Interface substitutions in a minibinder against an actinomycete GAF domain-containing protein

The surface covered by the binder was formed from loops, part of a strand and neighbouring helices of a GAF domain-containing protein from Actinomycetes. It presented nonpolar leucine and proline side chains among acidic, basic and neutral polar groups. All structures were predictions, and every change in binding was estimated from them by a computational model, without experimental measurement.

The target sequence, possibly a single domain of the protein, was: MAGVYRAPLRSRSDDVDPRATLEHALRKGLCGFGQRVRTPTERDRLERRVARFAEVPDGSFVWTRDQDGLYWLGRIAGPYFYADDDDAAAVDLVHVRGCDWLAEPLLEPQVPAAVVATYGRGGRNFQQTHHPSVGQETQRIWDASRSAR

The starting design, a helical minibinder of 94 residues, was: NPLIDSLAAQLMTLYRAMLALYAERREPDRKIADPDTGEDDKAKYREKLAVIKAQIKFLTDKFVMIQAMFFAAVAEYRRRNGGPSPFDDDVDDV

Modelled complex:
């Protein structure tokens, strides 16, 4: 069954502007993460994360929050691939899957509380949200937004 | 239903106004973070940002209030017009 995930959509490198990474993801219809790491331990963890990311079911929901505190909702749509173009490298978004993003962001009061709570400590990991009601709430938001269009 | 339609229109108006404020704060945020911005200019941008944040807070509180009224109006409309209620169907003998 499709799940609900949080995607940080930012590089681990502070040299990469997180606004640019998210804008690239939204414009190109992508979800994923980067490859820049500081240690061999981080590289080993990255390889395992890529393998798990590739196994995420198509149709899974992805929430992300931008640098302004607005939320974006998308749906995974396609297999994992490595994006090797210069634009992807510049924003460090190279381990990717296609993602069907809603055209407009959501305000925090519109977002499921369980999703908002996942942003309390920050983090750059792609993570599944296991809260019992979040799947139904996310599905309702998705359906309402698609019906308005 | 005219009430539901009015509340939905108010929510859309608030939504668009808040998006405009989020867009408006981007330049102050950028200028304050830029090491090349002079201290006098940073002070002006901090004042502008404080006003924008207060406006966002005010509209957010209003959005939450109107959203609650909207959901209540939808629930009442469904009750009066025979809409399904899983809880009422599951627990009410009436």
């Amino acid at each position: 069954m499709a799940g609900v995930y949080r995607a940080p959509l930012r590089s681990r490198s502070d040299d990469v502007d997180p606004r640019a990474t998210l804008e690239h993801a939204l414009r190109k219809g992508l979800c994923g993460f980067g490859q820049r790491v500081r240690t061999p331990t981080e590289r080993d963890r990255l390889e395992r994360r890529v393998a798990r990311f590739a196994e995420v079911p198509d149709g899974s929901f992805v929430w992300t929050r931008d640098q302004d505190g607005l939320y974006w909702l998308g749906r995974i749509a396609g297999p994992y691939f490595y994006a090797d173009d210069d634009d992807a490298a510049a924003v460090d978004l190279v381990h990717v899957r296609g993602c069907d993003w809603l055209a407009e962001p959501l305000l925090e009061p519109q977002v499921p509380a369980a999703v908002v709570a996942t942003y309390g400590r920050g983090g750059r990991n792609f993570q599944q949200t296991h809260h019992p009601s979040v799947g139904q709430e996310t599905q309702r938001i998705w359906d309402a937004s698609r019906s308005a269009r | 239903n005219p009430l539901i339609d009015s509340l939905a229109a108010q929510l859309m108006t608030l939504y668009r106004a808040m998006l405009a404020l989020y867009a408006e704060r981007r330049e102050p945020d950028r200028k304050i973070a830029d090491p090349d911005t002079g201290e006098d200019d940073k002070a002006k941008y901090r004042e502008k940002l404080a006003v924008i944040k207060a406006q966002i807070k005010f509209l957010t509180d209003k959005f939450v209030m109107i959203q609650a009224m909207f959901f209540a109006a939808v629930a009442e409309y469904r009750r009066r017009n025979g809409g399904p209620s899983p809880f009422d169907d599951d627990v009410d003998d009436v």

In the starting complex, the binder's first helix ran past target Glu104, Pro105 and Leu107 towards Leu70, Asp68 and Arg19, while its second helix covered target Leu107, Pro109 and Gln110. Each mutant was compared with the baseline, meaning the best design up to that point.

The first mutant changed binder Arg26 to His and Gln67 to Ile, and predicted binding was greatly reduced. Arg26, in the first helix, had formed a salt bridge with target Asp68 while lying near the like charge of target Arg19. Gln67, in the second helix, had only grazed target Pro109 and Gln110. A mostly neutral histidine would be a poor partner for the aspartate, but the mutant could not be placed reliably on the target, so the cause remained uncertain.

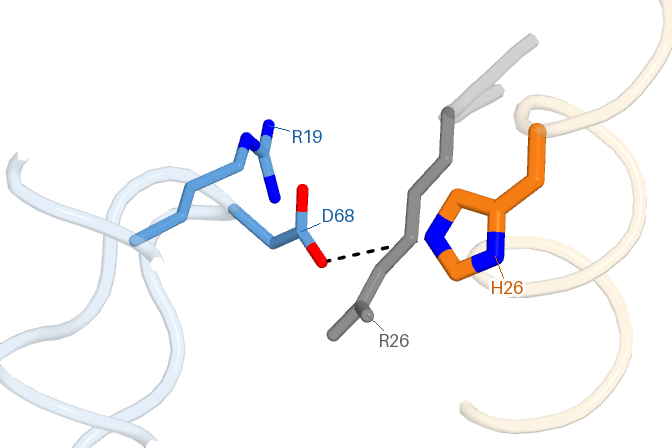
Binder Arg26 to His beside target Arg19 and Asp68, with the old side chain in gray, the new one in orange and target residues in blue. Only one of the repeated predictions is pictured each time, with dashes for its possible hydrogen bonds; the discussion ignores those that don't recur across predictions.

Changing binder Tyr15 to Asp and Met18 to Leu made the modelled interaction much weaker. Both original residues had rested against target Leu107 from the first helix, and Tyr15 had also hydrogen bonded to target Glu104 and the backbone of Pro105. No dependable arrangement emerged for the mutant. Aspartate plausibly removed nonpolar cover from the leucine and brought a negative charge towards the glutamate, although its effect was not isolated.

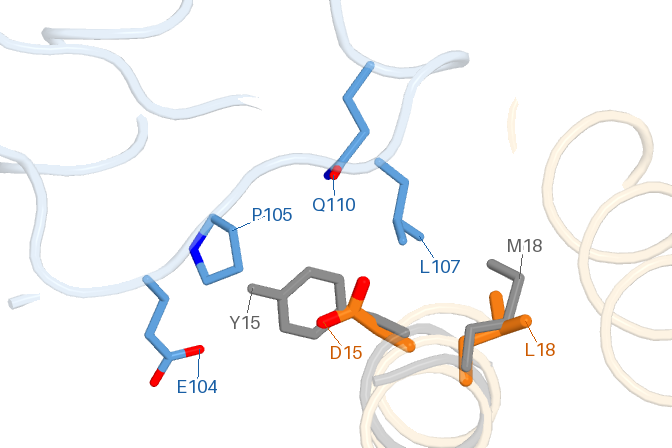
Binder Tyr15 to Asp and Met18 to Leu, laid onto the earlier pose, with target Glu104, Pro105, Leu107 and Gln110.

With binder Arg26 to Lys and Gln67 to Leu, the predicted effect was negative. Lysine kept the salt bridge to target Asp68 and was no longer close to target Arg19, while Leu67 brushed target Pro109 and lost the marginal contact with Gln110. These modest differences did not readily explain the decline, and the starting design remained the baseline.

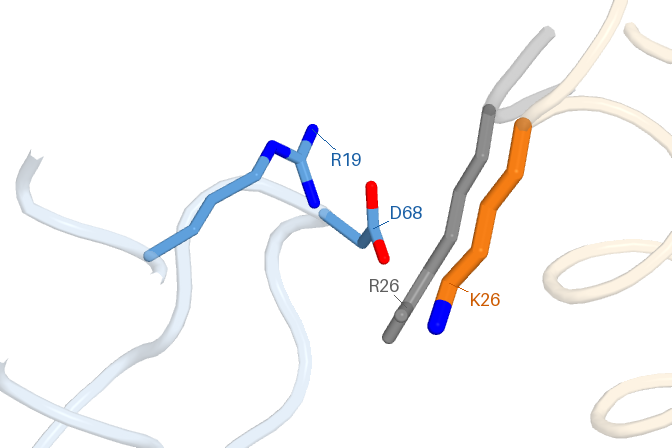
Binder Arg26 to Lys, with target Arg19 and Asp68.

The mutant combining Met18 to Ile and Asp93 to Phe was expected to be a stronger binder. Ile18 lay against target Leu107 as methionine had. In the binder's third helix, Asp93 had made no lasting contact, whereas Phe93 settled against target Arg140 and Ile141, and the binder shifted. An aromatic ring can cover both an isoleucine and the aliphatic stem of an arginine, so the added packing may have helped, though neither substitution was tested alone. Both were carried forward.

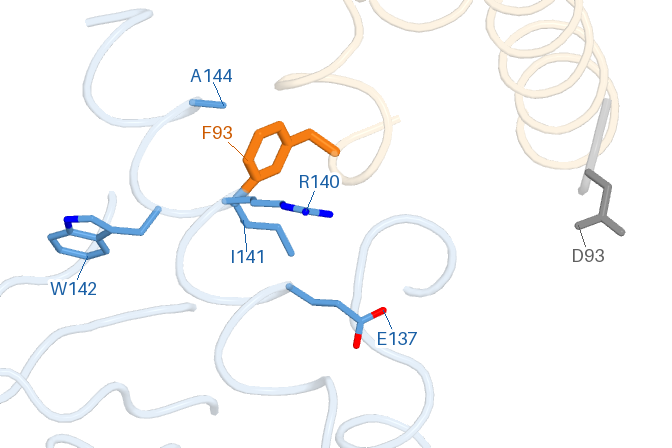
Binder Asp93 to Phe, with the old binder laid onto the new pose, near target Glu137, Arg140, Ile141, Trp142 and Ala144.

On this background, binder Arg25 to Lys and Asp92 to Ala improved predicted binding. Lys25, in the first helix, retained the arginine's salt bridge to target Asp68 and its proximity to target Arg19, while binder Arg26 lost both of those interactions. In the third helix, Asp92 had scarcely reached target Gln110 and Ile141, but Ala92 packed against Arg140. A small nonpolar group may have let this helix sit closer, and reduced positive charge near target Arg19 may also have contributed. The pair joined the baseline.

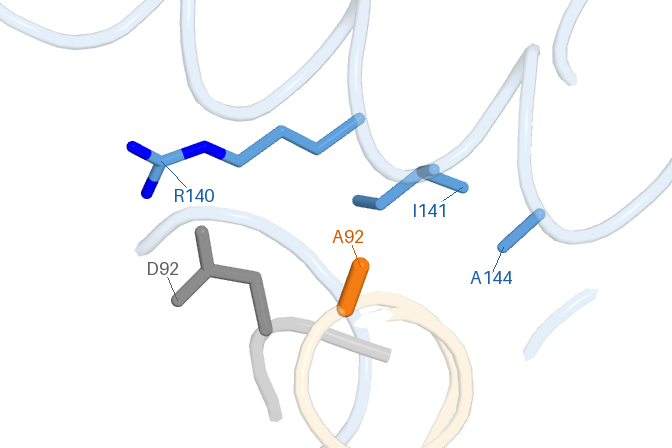
Binder Asp92 to Ala, with target Arg140, Ile141 and Ala144.

Binder Asp90 to Gln and Val94 to His left predicted binding essentially unchanged. Position 90, in the third helix, had no persistent partner with either side chain, and the terminal residue 94 only skimmed target Pro109 and Gln110 before and after. The result suited their peripheral location, and neither substitution was kept.

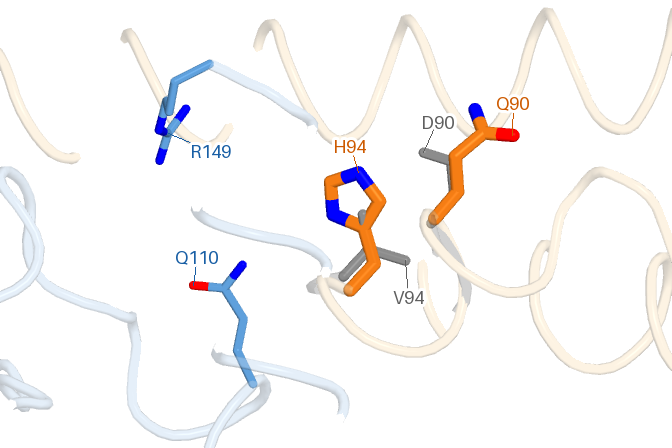
Binder Val94 to His and Asp90 to Gln, with target Gln110 and Arg149.

When binder Tyr15 was changed to Arg and Tyr22 to Gly, the modelled interaction became weaker. In the baseline, Tyr15 hydrogen bonded to the backbone of target Pro105 and lay against Leu107 and Gln110. Arginine kept the backbone bond and the leucine contact, adding a salt bridge to target Glu104 and a hydrogen bond to Gln110. Further along the first helix, glycine gave up the packing of Tyr22 against target Asp68 and Leu70, and binder Leu19 moved from target Pro105 to Leu70. The lost packing, or glycine's poor helix propensity, may have outweighed the new polar contacts.

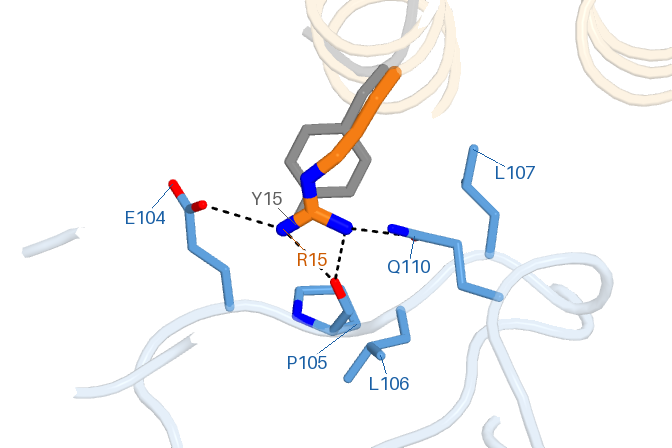
Binder Tyr15 to Arg, with target Glu104, Pro105, Leu106, Leu107 and Gln110.

Pairing binder Tyr22 to Gly with Phe63 to Tyr reduced predicted binding. In the second helix, Tyr63 covered target Leu107, Pro109 and Gln110 just as phenylalanine had. Gly22 lost target Leu70 and retained only a trace of contact with Asp68. This pointed towards glycine as the liability, although a cost from the added hydroxyl at position 63 could not be excluded.

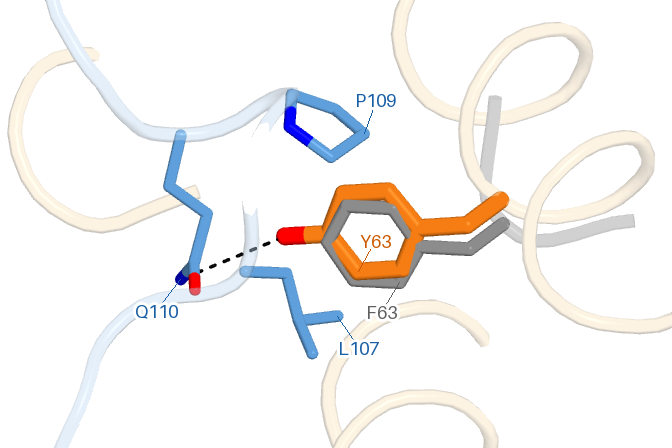
Binder Phe63 to Tyr, with target Leu107, Pro109 and Gln110.

For binder Tyr22 to Arg and Lys25 to Tyr, the predicted effect was strongly negative. The original residues had engaged target Asp68 together, Tyr22 by packing that extended to Leu70 and Lys25 through a salt bridge. Replacing both may have disrupted this arrangement, but the mutant's placement was too uncertain for new contacts to be assigned.

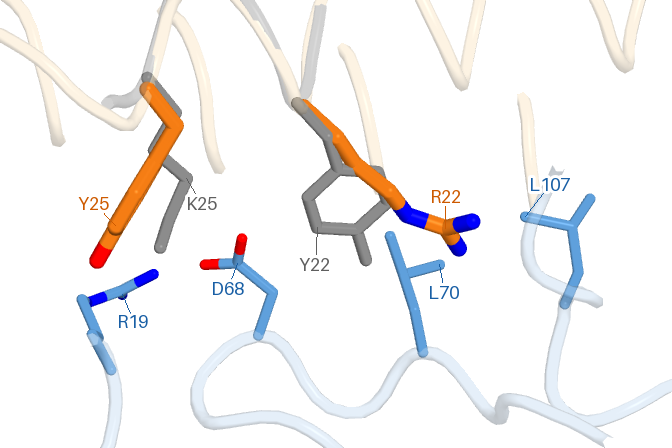
Binder Tyr22 to Arg and Lys25 to Tyr, laid onto the earlier pose, with target Arg19, Asp68, Leu70 and Leu107.

A mutant carrying Met12 to Leu and Tyr15 to Asp was expected to be a far weaker binder. Position 12, in the first helix, made no stable contact in either form. The binder adopted a different pose, in which Asp15 formed a salt bridge with target Arg121 and a hydrogen bond with His131, in place of the tyrosine's contacts with Pro105, Leu107 and Gln110. Together with the earlier Asp15 mutant, this suggested that a short acidic side chain suited the original site poorly. A new salt bridge elsewhere was no evidence of a better interface.

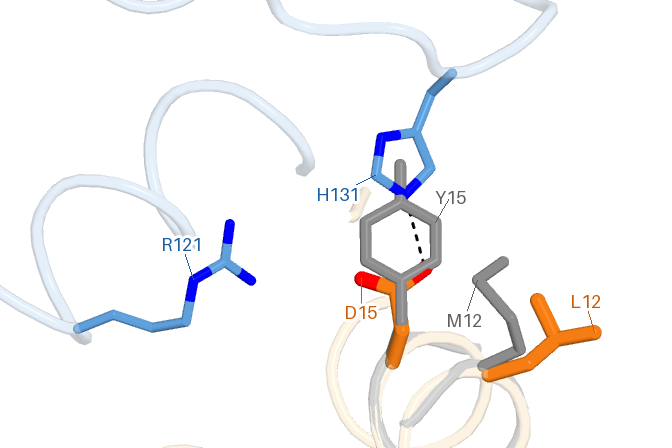
Binder Tyr15 to Asp and Met12 to Leu, with the old binder laid onto the new pose, near target Arg121 and His131.

Predicted binding was reduced by binder Tyr15 to Phe and Phe93 to Tyr. Lacking the hydroxyl, Phe15 rested on target Glu104 and Leu107 without the hydrogen bond to Pro105. In the baseline, Phe93 bonded through its backbone to target Gln110, whereas Tyr93 had no regular partner. The binder shifted, separating its Gln67 from target Pro109 and its Ala92 from target Arg140. Either lost hydrogen bond could have helped to hold the earlier pose.

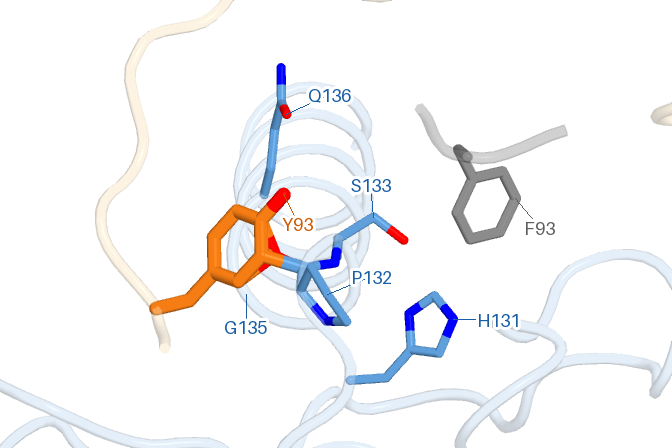
Binder Phe93 to Tyr, with the old binder laid onto the new pose, near target His131, Pro132, Ser133, Gly135 and Gln136.

After binder Ile18 to Val and Val94 to Ala, the modelled interaction was about as strong as before. Val18 still reached target Leu107, and Ala94 kept the same faint contact with target Pro109 and Gln110. Both positions apparently tolerated a smaller nonpolar side chain, and the baseline was retained.

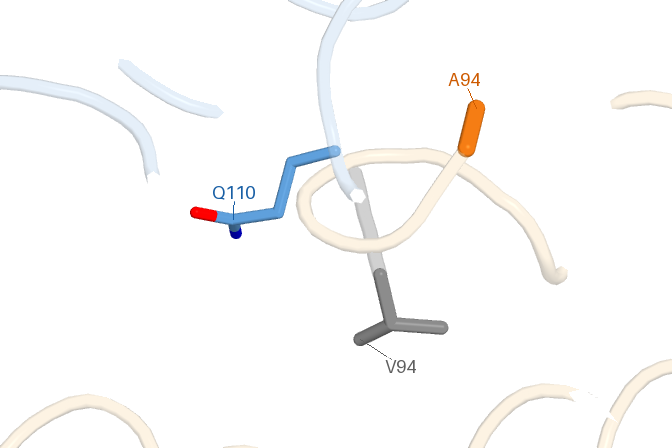
Binder Val94 to Ala, with the old binder laid onto the new pose, beside target Gln110.

Binder Tyr22 to Trp and Gln67 to Phe sharply reduced predicted binding. Tryptophan preserved the packing against target Asp68 and Leu70. Gln67 in this baseline both touched target Pro109 and hydrogen bonded to its backbone, while Phe67 lay against Pro109 and Gln110 without that bond. The pose moved, and salt bridges from binder Lys25 to target Asp68 and from binder Asp29 to target Arg19 were lost, although Asp29 also left the like charge of Asp68. Extra bulk at either position may have displaced these polar partners.

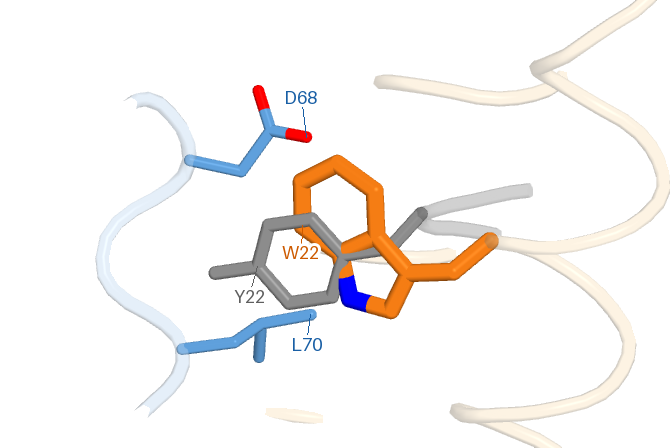
Binder Tyr22 to Trp, with target Asp68 and Leu70.

The predicted effect of binder Met12 to Arg and Tyr22 to Asn was roughly neutral. Residue 12 again stayed clear of the interface, and Asn22 kept contact with target Asp68 but not Leu70. Binder Leu19 took up the contact with Leu70, and binder Arg26 regained its salt bridge to Asp68, replacing Lys25 near target Arg19, while Tyr15 lost target Gln110. Neighbouring residues may thus have compensated for the missing ring, which evidently was not essential. The mutant was not adopted.

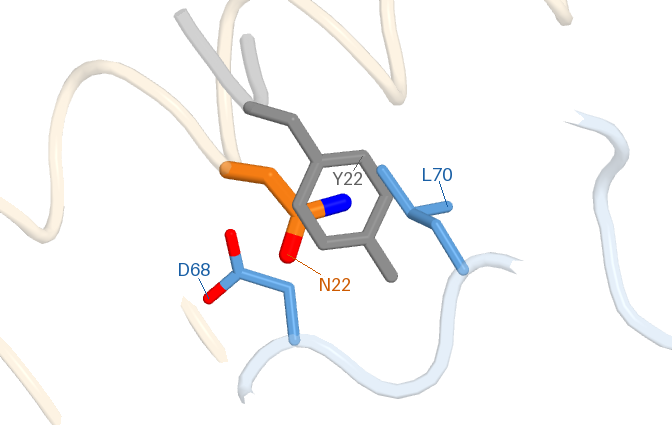
Binder Tyr22 to Asn, with target Asp68 and Leu70.

With binder Tyr15 to Lys and Gln67 to Asp, the modelled interaction became much weaker. Lysine preserved the tyrosine's contacts with target Pro105, Leu107 and Gln110 and added a hydrogen bond to Gln110. Asp67, however, lost both the packing and the backbone bond at target Pro109. As the binder shifted, its Leu19 reached target Leu70, but Phe63 left Pro109 and Phe93 lost its bond to Gln110. Aspartate is shorter than glutamine and cannot donate a hydrogen bond to a backbone carbonyl, making it the likelier, though unproven, cause.

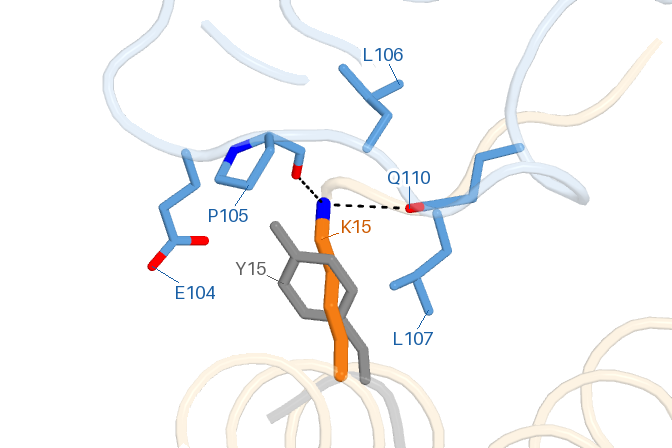
Binder Tyr15 to Lys, with target Glu104, Pro105, Leu106, Leu107 and Gln110.

The best design of the series carried Met18 to Ile, Arg25 to Lys, Asp92 to Ala and Asp93 to Phe. It was expected to be a much stronger binder than the starting design, and its interface was predicted with confidence.

Its sequence was: NPLIDSLAAQLMTLYRAILALYAEKREPDRKIADPDTGEDDKAKYREKLAVIKAQIKFLTDKFVMIQAMFFAAVAEYRRRNGGPSPFDDDVAFV

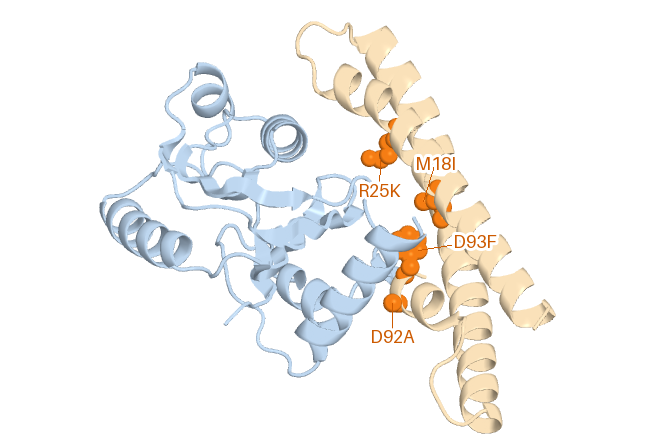
The whole final complex, with the target in pale blue, the binder in pale orange and side chains differing from the start as orange spheres.

Overall, the predictions favored nonpolar cover over target Pro105, Leu107 and Pro109, supplied by binder Tyr15, Ile18, Leu19, Phe63 and Val64, with valine also tolerated at position 18. Within this patch they favored side chains able to hydrogen bond to the target backbone, namely Tyr15 at Pro105 and Gln67 at Pro109. Every mutant replacing either had weaker predicted binding, though always alongside another substitution. Complementary charges bordered the patch, with binder Arg16, Lys25 and Asp29 pairing with target Glu104, Asp68 and Arg19, respectively. Binder position 22 accepted tyrosine or asparagine against target Asp68. In the third helix, the preferred design had nonpolar residues in place of aspartates, with Ala92 against target Arg140 and the Phe93 backbone bonded to Gln110, while binder positions 12, 90 and 94 appeared to matter little. Within the limits of paired substitutions, the predictions argued against aspartate at binder positions 15 and 67, nonpolar replacements for Gln67, and glycine, arginine or tryptophan at position 22.